Target: acylphosphatase from Bacteroidota

Target sequence: MPTIHLLIKGIVQGVYYRASAKEQADRLHLTGWVRNTPEGYVEITATGEAAALDKFIAWCRQGPSRAIVSEVESRPLPETRFEDFAIRRG

Starting minibinder: NAWFERELRNPGVSRKGKHIVRLMKKADRAMKETKEGFRRRAAGLAPYQFSPEEEAAERRYYRQLVRAYRQLQREYRRVRRRDRQ

Backbone model:
């Protein structure tokens, strides 16, 4: 299953982005993680079916209602397995 | 705001420029709604009260909106210079 990296820019911290992303990832059966970066971005690594990843990226471009997502950078990663989709603090 | 609509219908503005204008419009709307929330809660007209923590979080969100709007304005001016060349 493919693995992707996403960097989410805009007003994306302090707007429940990470919790909302976990809800979406769990619904789409994705594994991986989401974290806030010191630069004020949200960073995600996600593994799952290609169609599910496409839906997840589309959601990330919108985010939760209070987010203003200015950019989503996406790149492939070598396939990596995760046990769940976790919110990370660091 | 008439300015956003004029820019969005301007054929001289690129797809990237129009994307920035849409984000500016979203931020402007959010700033107005957030500011109205402050006024209504202060006047006792809001349907819910906020805790001090919630008010502080809302003030931080408002400051983020203002900063983001200014950044979008700067980026739009840069993109427009490029579009006009």
């Amino acid at each position: 299953m493919p693995t992707i990296h996403l960097l989410i820019k805009g007003i994306v911290q302090g707007v429940y982005y990470r919790a909302s992303a976990k809800e979406q990832a769990d619904r789409l059966h994705l594994t991986g993680w989401v974290r806030n970066t010191p630069e004020g971005y949200v960073e995600i690594t996600a593994t799952g079916e290609a169609a599910a990843l496409d839906k997840f990226i589309a959601w990330c471009r919108q985010g939760p209602s209070r987010a203003i997502v200015s950019e989503v950078e996406s790149r492939p990663l070598p396939e990596t397995r995760f046990e769940d989709f976790a919110i990370r603090r660091g | 705001n008439a300015w956003f609509e004029r820019e969005l219908r301007n054929p001289g503005v690129s797809r990237k420029g129009k994307h920035i204008v849409r984000l500016m419009k979203k931020a402007d709307r959010a700033m107005k709604e957030t500011k109205e929330g402050f006024r209504r809660r202060a006047a006792g007209l809001a349907p819910y009260q906020f805790s001090p923590e919630e008010e502080a979080a809302e003030r931080r969100y408002y400051r983020q909106l203002v900063r983001a709007y200014r950044q979008l304005q700067r980026e739009y001016r840069r993109v427009r210079r490029r579009d006009r060349q």

All structures were modelled and all effects on binding were predicted from those models, not measured.

## Variant 1: E58D, Y61Q, L65M

These helix 3 mutations were predicted to render the binder far less potent than its parent, the starting design. In the parent, E58 formed a salt bridge with target R66, and L65 lay against target I11 and I68. Binder Y61 covered target I11, V15 and R66 and hydrogen-bonded to the R66 backbone. The variant could not be placed reliably, and no single mutation could be blamed.

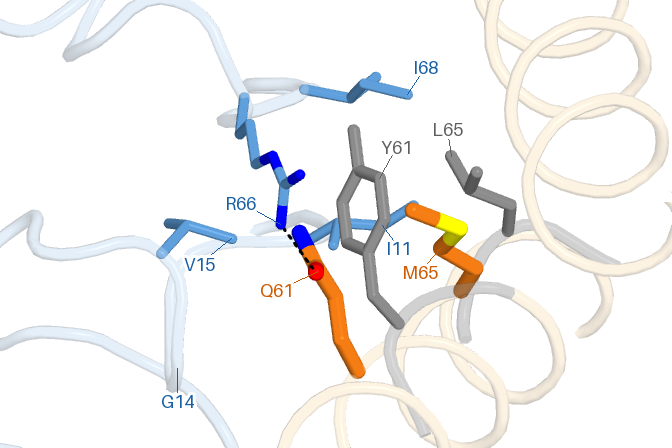
Y61Q and L65M beside target I11, V15, R66 and I68, with old side chains gray, new ones orange and target residues blue. Only one of the repeated predictions is pictured each time, with dashes for its possible hydrogen bonds; the discussion ignores those that don't recur across predictions.

## Variant 2: L23Y, Y61W

In the model, this pair appeared to leave the binder much worse at binding. Binder L23, on helix 2, had rested against target S70. Both mutations added bulk and may have crowded the interface, but the variant's docking was too uncertain to tell.

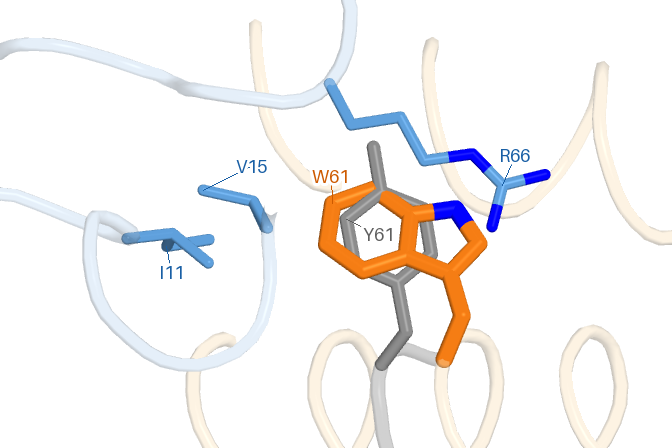
Y61W beside target I11, V15 and R66.

## Variant 3: A27L, Y61K

This form was predicted to grip the target far less tightly. Binder A27, on helix 2, had only grazed target I68. No dependable complex emerged, perhaps because leucine needed more room or because flexible, charged lysine could not replace the tyrosine ring.

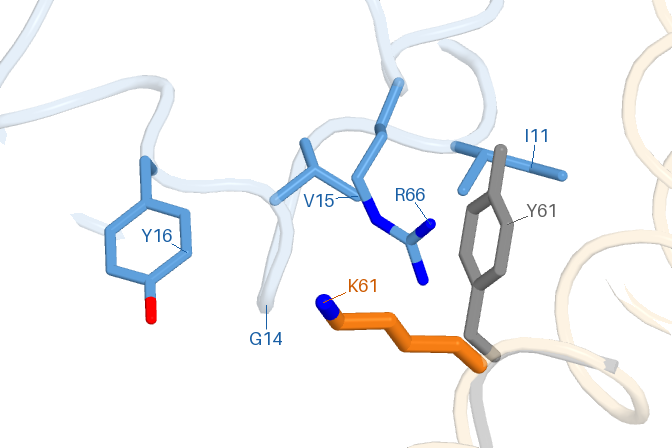
Y61K overlaid on the parent's pose, with target I11, V15 and R66.

## Variant 4: Q64Y, L65W

This variant performed far worse than the parent in the prediction. Both original helix 3 residues had touched target I11. Two large aromatics may not have fitted there, although no trustworthy pose was available to show it.

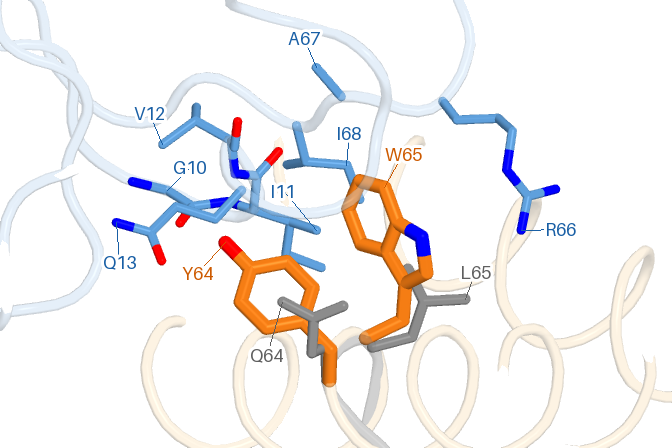
Q64Y and L65W overlaid on the parent's pose, with target I11, Q13 and I68.

## Variant 5: E58R

E58R was predicted to leave the binder about as potent as the parent. The salt bridge to target R66 gave way to packing between two like-charged arginines, suggesting that the bridge was dispensable. The mutation was not kept.

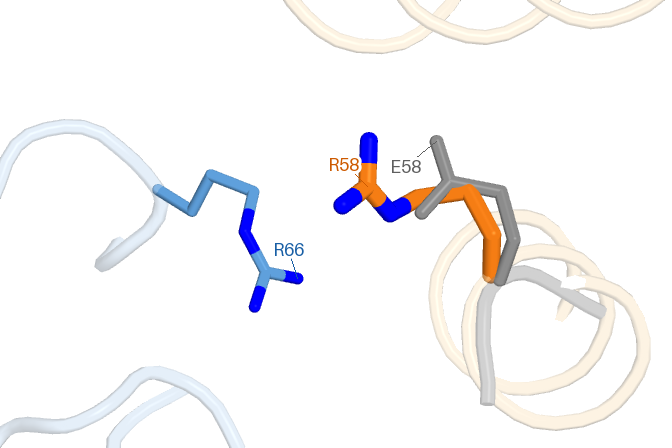
E58R beside target R66.

## Variant 6: L23F, E58K

In the model, these mutations appeared to make binding much worse. Contacts with target S70 and R66 could no longer be assigned with confidence. Since binder position 58 had tolerated a positive charge, the bulkier F23 was the likelier cause, though it was not tested alone.

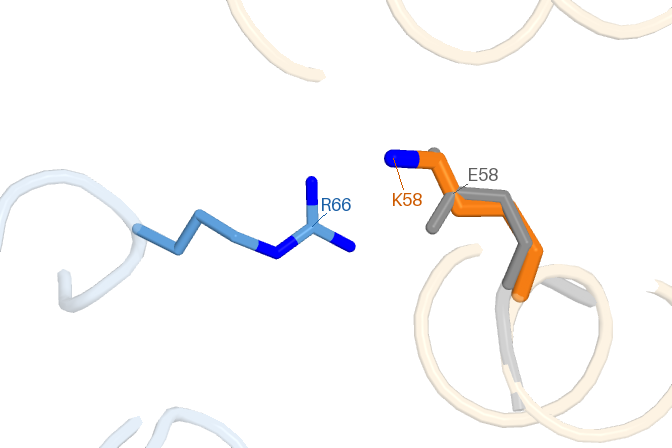
E58K overlaid on the parent's pose, with target R66.

## Variant 7: K26W

The K26W form was expected to hold the target far less tightly. Binder K26, on helix 2, had hydrogen-bonded to the backbone of target A67 and lain along target I68. Tryptophan lacks that flexible chain and terminal amine, which may explain why no convincing binding mode was found.

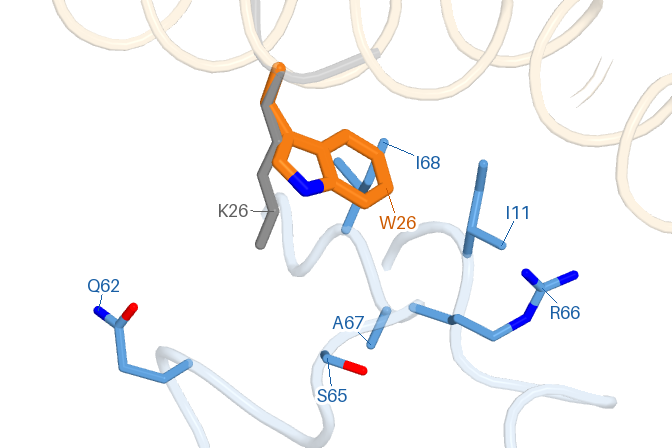
K26W overlaid on the parent's pose, with target Q62, S65, A67 and I68.

## Variant 8: Y61D, A68N

Computed performance fell far below the parent's. Binder Y61 and A68, both on helix 3, had met target I11. Small polar replacements probably suited that hydrophobic side chain poorly, but their placement was unresolved.

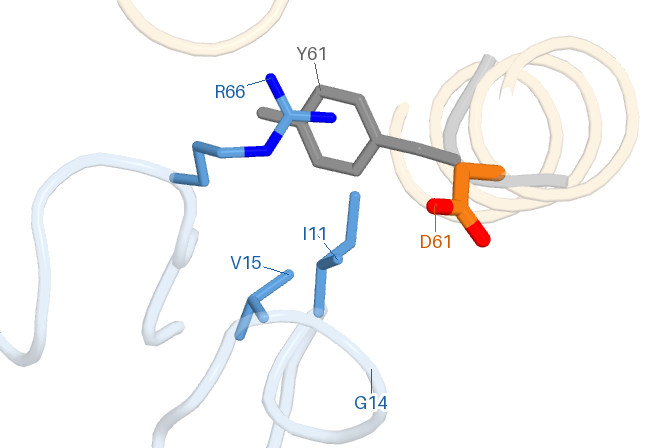
Y61D overlaid on the parent's pose, with target I11, V15 and R66.

## Variant 9: E58D, Q71R

These mutations left predicted potency about equal to the parent's. The shorter D58 still formed a salt bridge with target R66, while binder position 71, on helix 3, made no lasting contact before or after. Neither was carried forward.

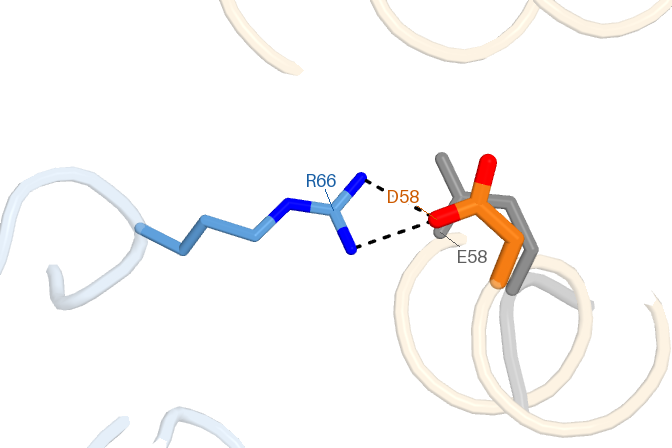
E58D beside target R66.

## Variant 10: K26M, Y61Q

This pair appeared to leave the modelled binder far worse at binding. Methionine could not supply lysine's hydrogen bond to target A67, and glutamine lacked the ring that had covered target I11, V15 and R66. Either loss could have mattered, and no reliable pose distinguished them.

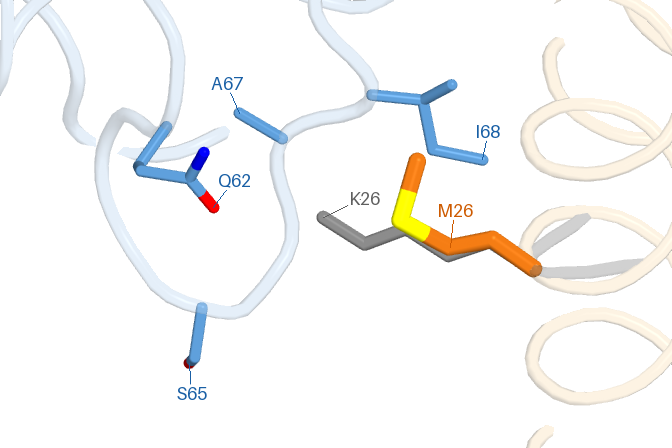
K26M overlaid on the parent's pose, with target Q62, S65, A67 and I68.

## Variant 11: L23H

The L23H form was predicted to grip less tightly. Packing against target S70 was replaced by a hydrogen bond to the backbone of target V69. Binder K26 also gained bonds to the backbone of target Q62 and P64, and contact with S65. These gains did not explain the decline, though burying a polar histidine may have carried a cost.

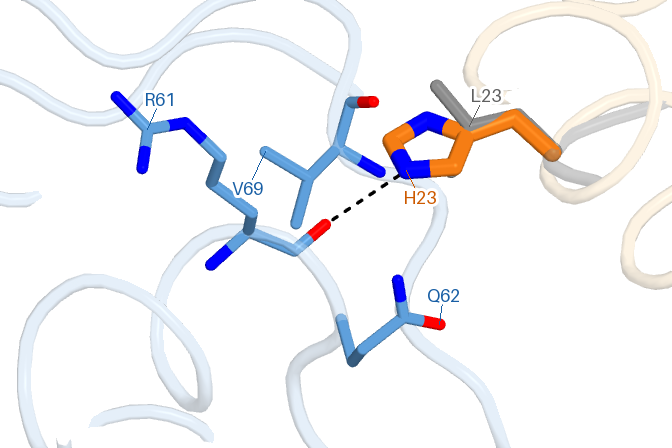
L23H with target R61, Q62 and V69, the parent overlaid on the new pose.

## Variant 12: Y61A

Y61A performed far worse than the parent in the calculation. It removed the ring and hydroxyl from a residue that had engaged target I11, V15 and R66, and the binder no longer docked convincingly. As a lone mutation, it gave direct evidence that the tyrosine served as an anchor.

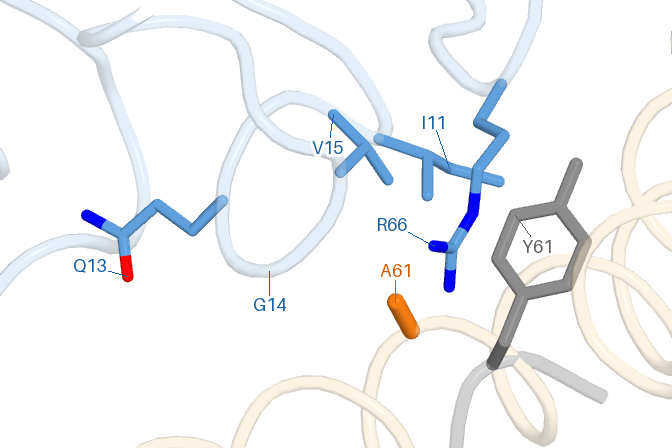
Y61A beside target I11, V15 and R66.

## Variant 13: E58W

E58W was predicted to render the binder less potent. Tryptophan leaned against target R66 without a salt bridge. Arginine had lost that bridge at no evident cost, so the bulky aromatic ring seemed the likelier problem.

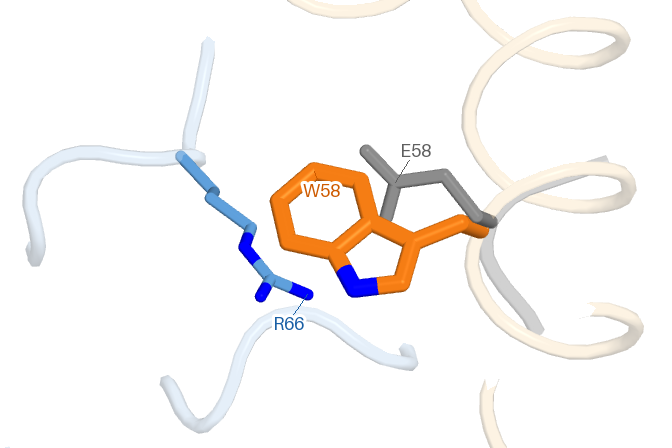
E58W beside target R66.

## Variant 14: D28S, R40L, A68Y

In the model, these mutations appeared to improve binding, and the variant replaced the starting design as parent. Binder Y68 reached target G10 as well as I11, while positions 28 and 40, on helix 2, had no persistent target contact in either form. However, binder K26 lost its bond to target A67, and binder Q64 and L65 came off target I11. With such mixed changes, no one mutation could be credited.

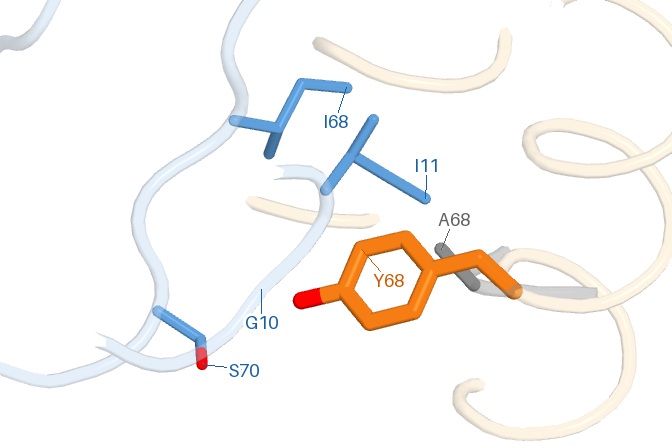
A68Y beside target G10, I11, I68 and S70.

## Variant 15: L23V, E58Q, Q64R

This form had a far weaker predicted grip than its new parent. Binder V23 still touched target S70, and Q58 replaced the salt bridge to target R66 with a hydrogen bond. Binder R64 kept the parent's bond to the backbone of target Q13 and added contact with I11. These modest changes did not account for so large a drop.

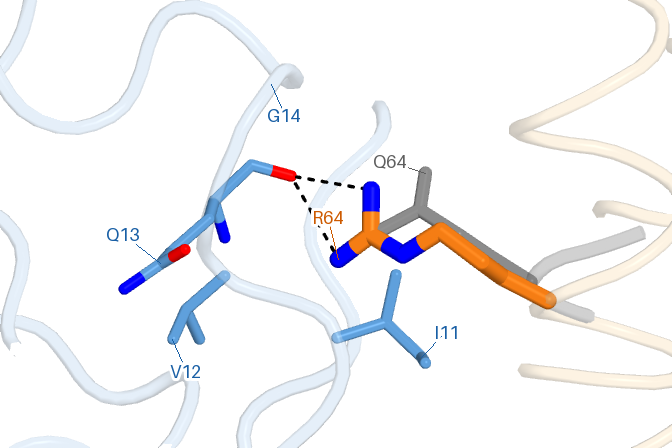
Q64R beside target I11, V12, Q13 and G14.

## Variant 16: A30L

A30L outperformed the parent in the prediction and was carried forward. Alanine at this helix 2 position had made no consistent contact, whereas leucine reached target R66 and I68. Binder K26 also regained its bond to the backbone of target A67. The longer hydrophobic side chain probably filled unused space.

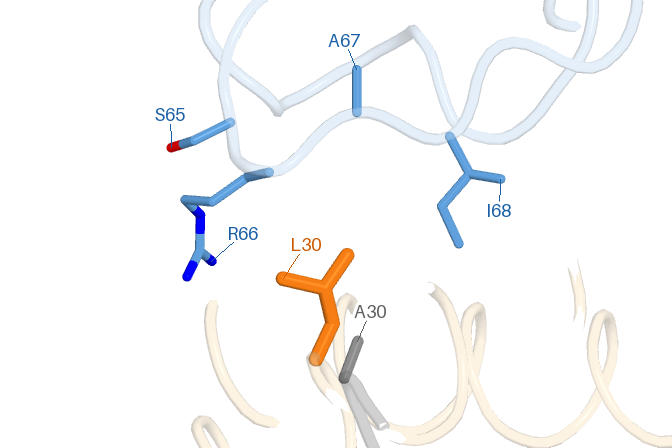
A30L beside target S65, R66, A67 and I68.

## Variant 17: L23A, Y68A

Together, these mutations were predicted to make the binder more potent, and the variant became the parent. Binder L23 had pressed against target I68 and S70, while A23 only brushed I68 and V69. Binder position 68, back to alanine, kept target I11 but gave up target I68.

Elsewhere, binder H19 gained contact with target R61, K26 added bonds to the backbone of target Q62 and P64, and binder Y61 lost target V15. Smaller side chains may have let helix 2 settle more favorably, but the two mutations were not separated.

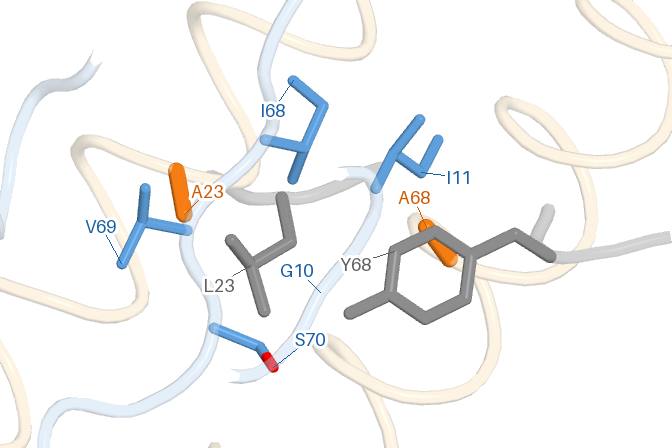
Y68A and L23A beside target G10, I11, I68, V69 and S70.

## Variant 18: K26I

In the model, K26I appeared to leave binding much worse. Isoleucine kept contact with target I68 but lost S65 and the backbone bonds to Q62, P64 and A67. The binder shifted, separating its H19 from target R61 and its L72 from target S70. Hydrophobic contact alone apparently could not replace lysine's amine.

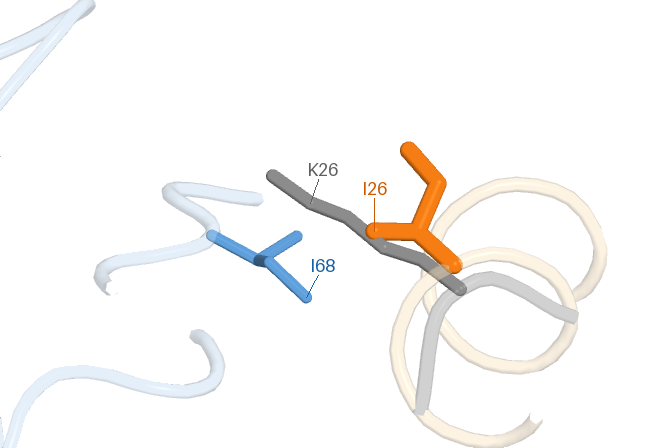
K26I with target I68, the parent overlaid on the new pose.

## Variant 19: A27G, Y61R

This form was predicted to hold the target far more loosely. Binder A27 had sat against target I68, and Y61 against target I11 and R66. Glycine may have weakened helix 2, and arginine may have substituted poorly for the ring, but the complex was too uncertain to decide.

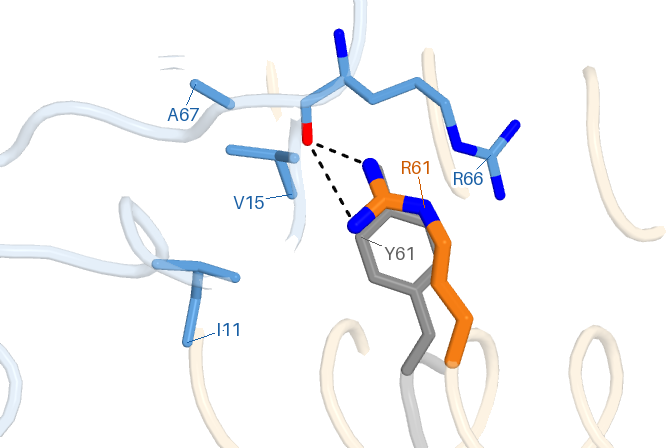
Y61R beside target I11, V15, R66 and A67.

## Final design and target preferences

Variant 17 was the best overall, ranking far above the start with a confidently predicted interface. It carried L23A, D28S, A30L and R40L.

Final sequence: NAWFERELRNPGVSRKGKHIVRAMKKASRLMKETKEGFRLRAAGLAPYQFSPEEEAAERRYYRQLVRAYRQLQREYRRVRRRDRQ

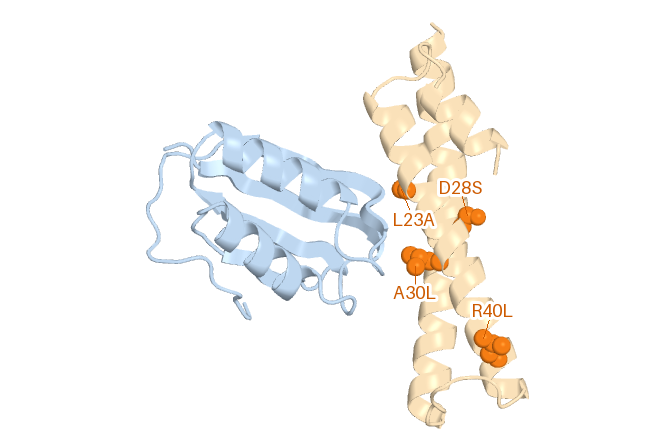
The final complex, with the target pale blue, the binder pale orange and side chains that differ from the start as orange spheres.

The predictions favored a binder that covered target strand residues I11 and I68 and hydrogen-bonded to the backbone between target Q62 and A67. Two binder residues appeared central: Y61, with a ring for packing and a hydroxyl for the target R66 backbone, and K26, with an amine suited to backbone carbonyls. Every variant replacing either fared far worse.

Around them, the models favored leucine at binder position 30 and the pairing of alanines at 23 and 68. Binder H19, A27, Q64, L65 and L72 completed the interface, though none was mutated alone. Position 58 accepted either charge opposite target R66. The predictions argued against tryptophan there, against rings at binder position 23, and against large aromatics at 64 and 65 together.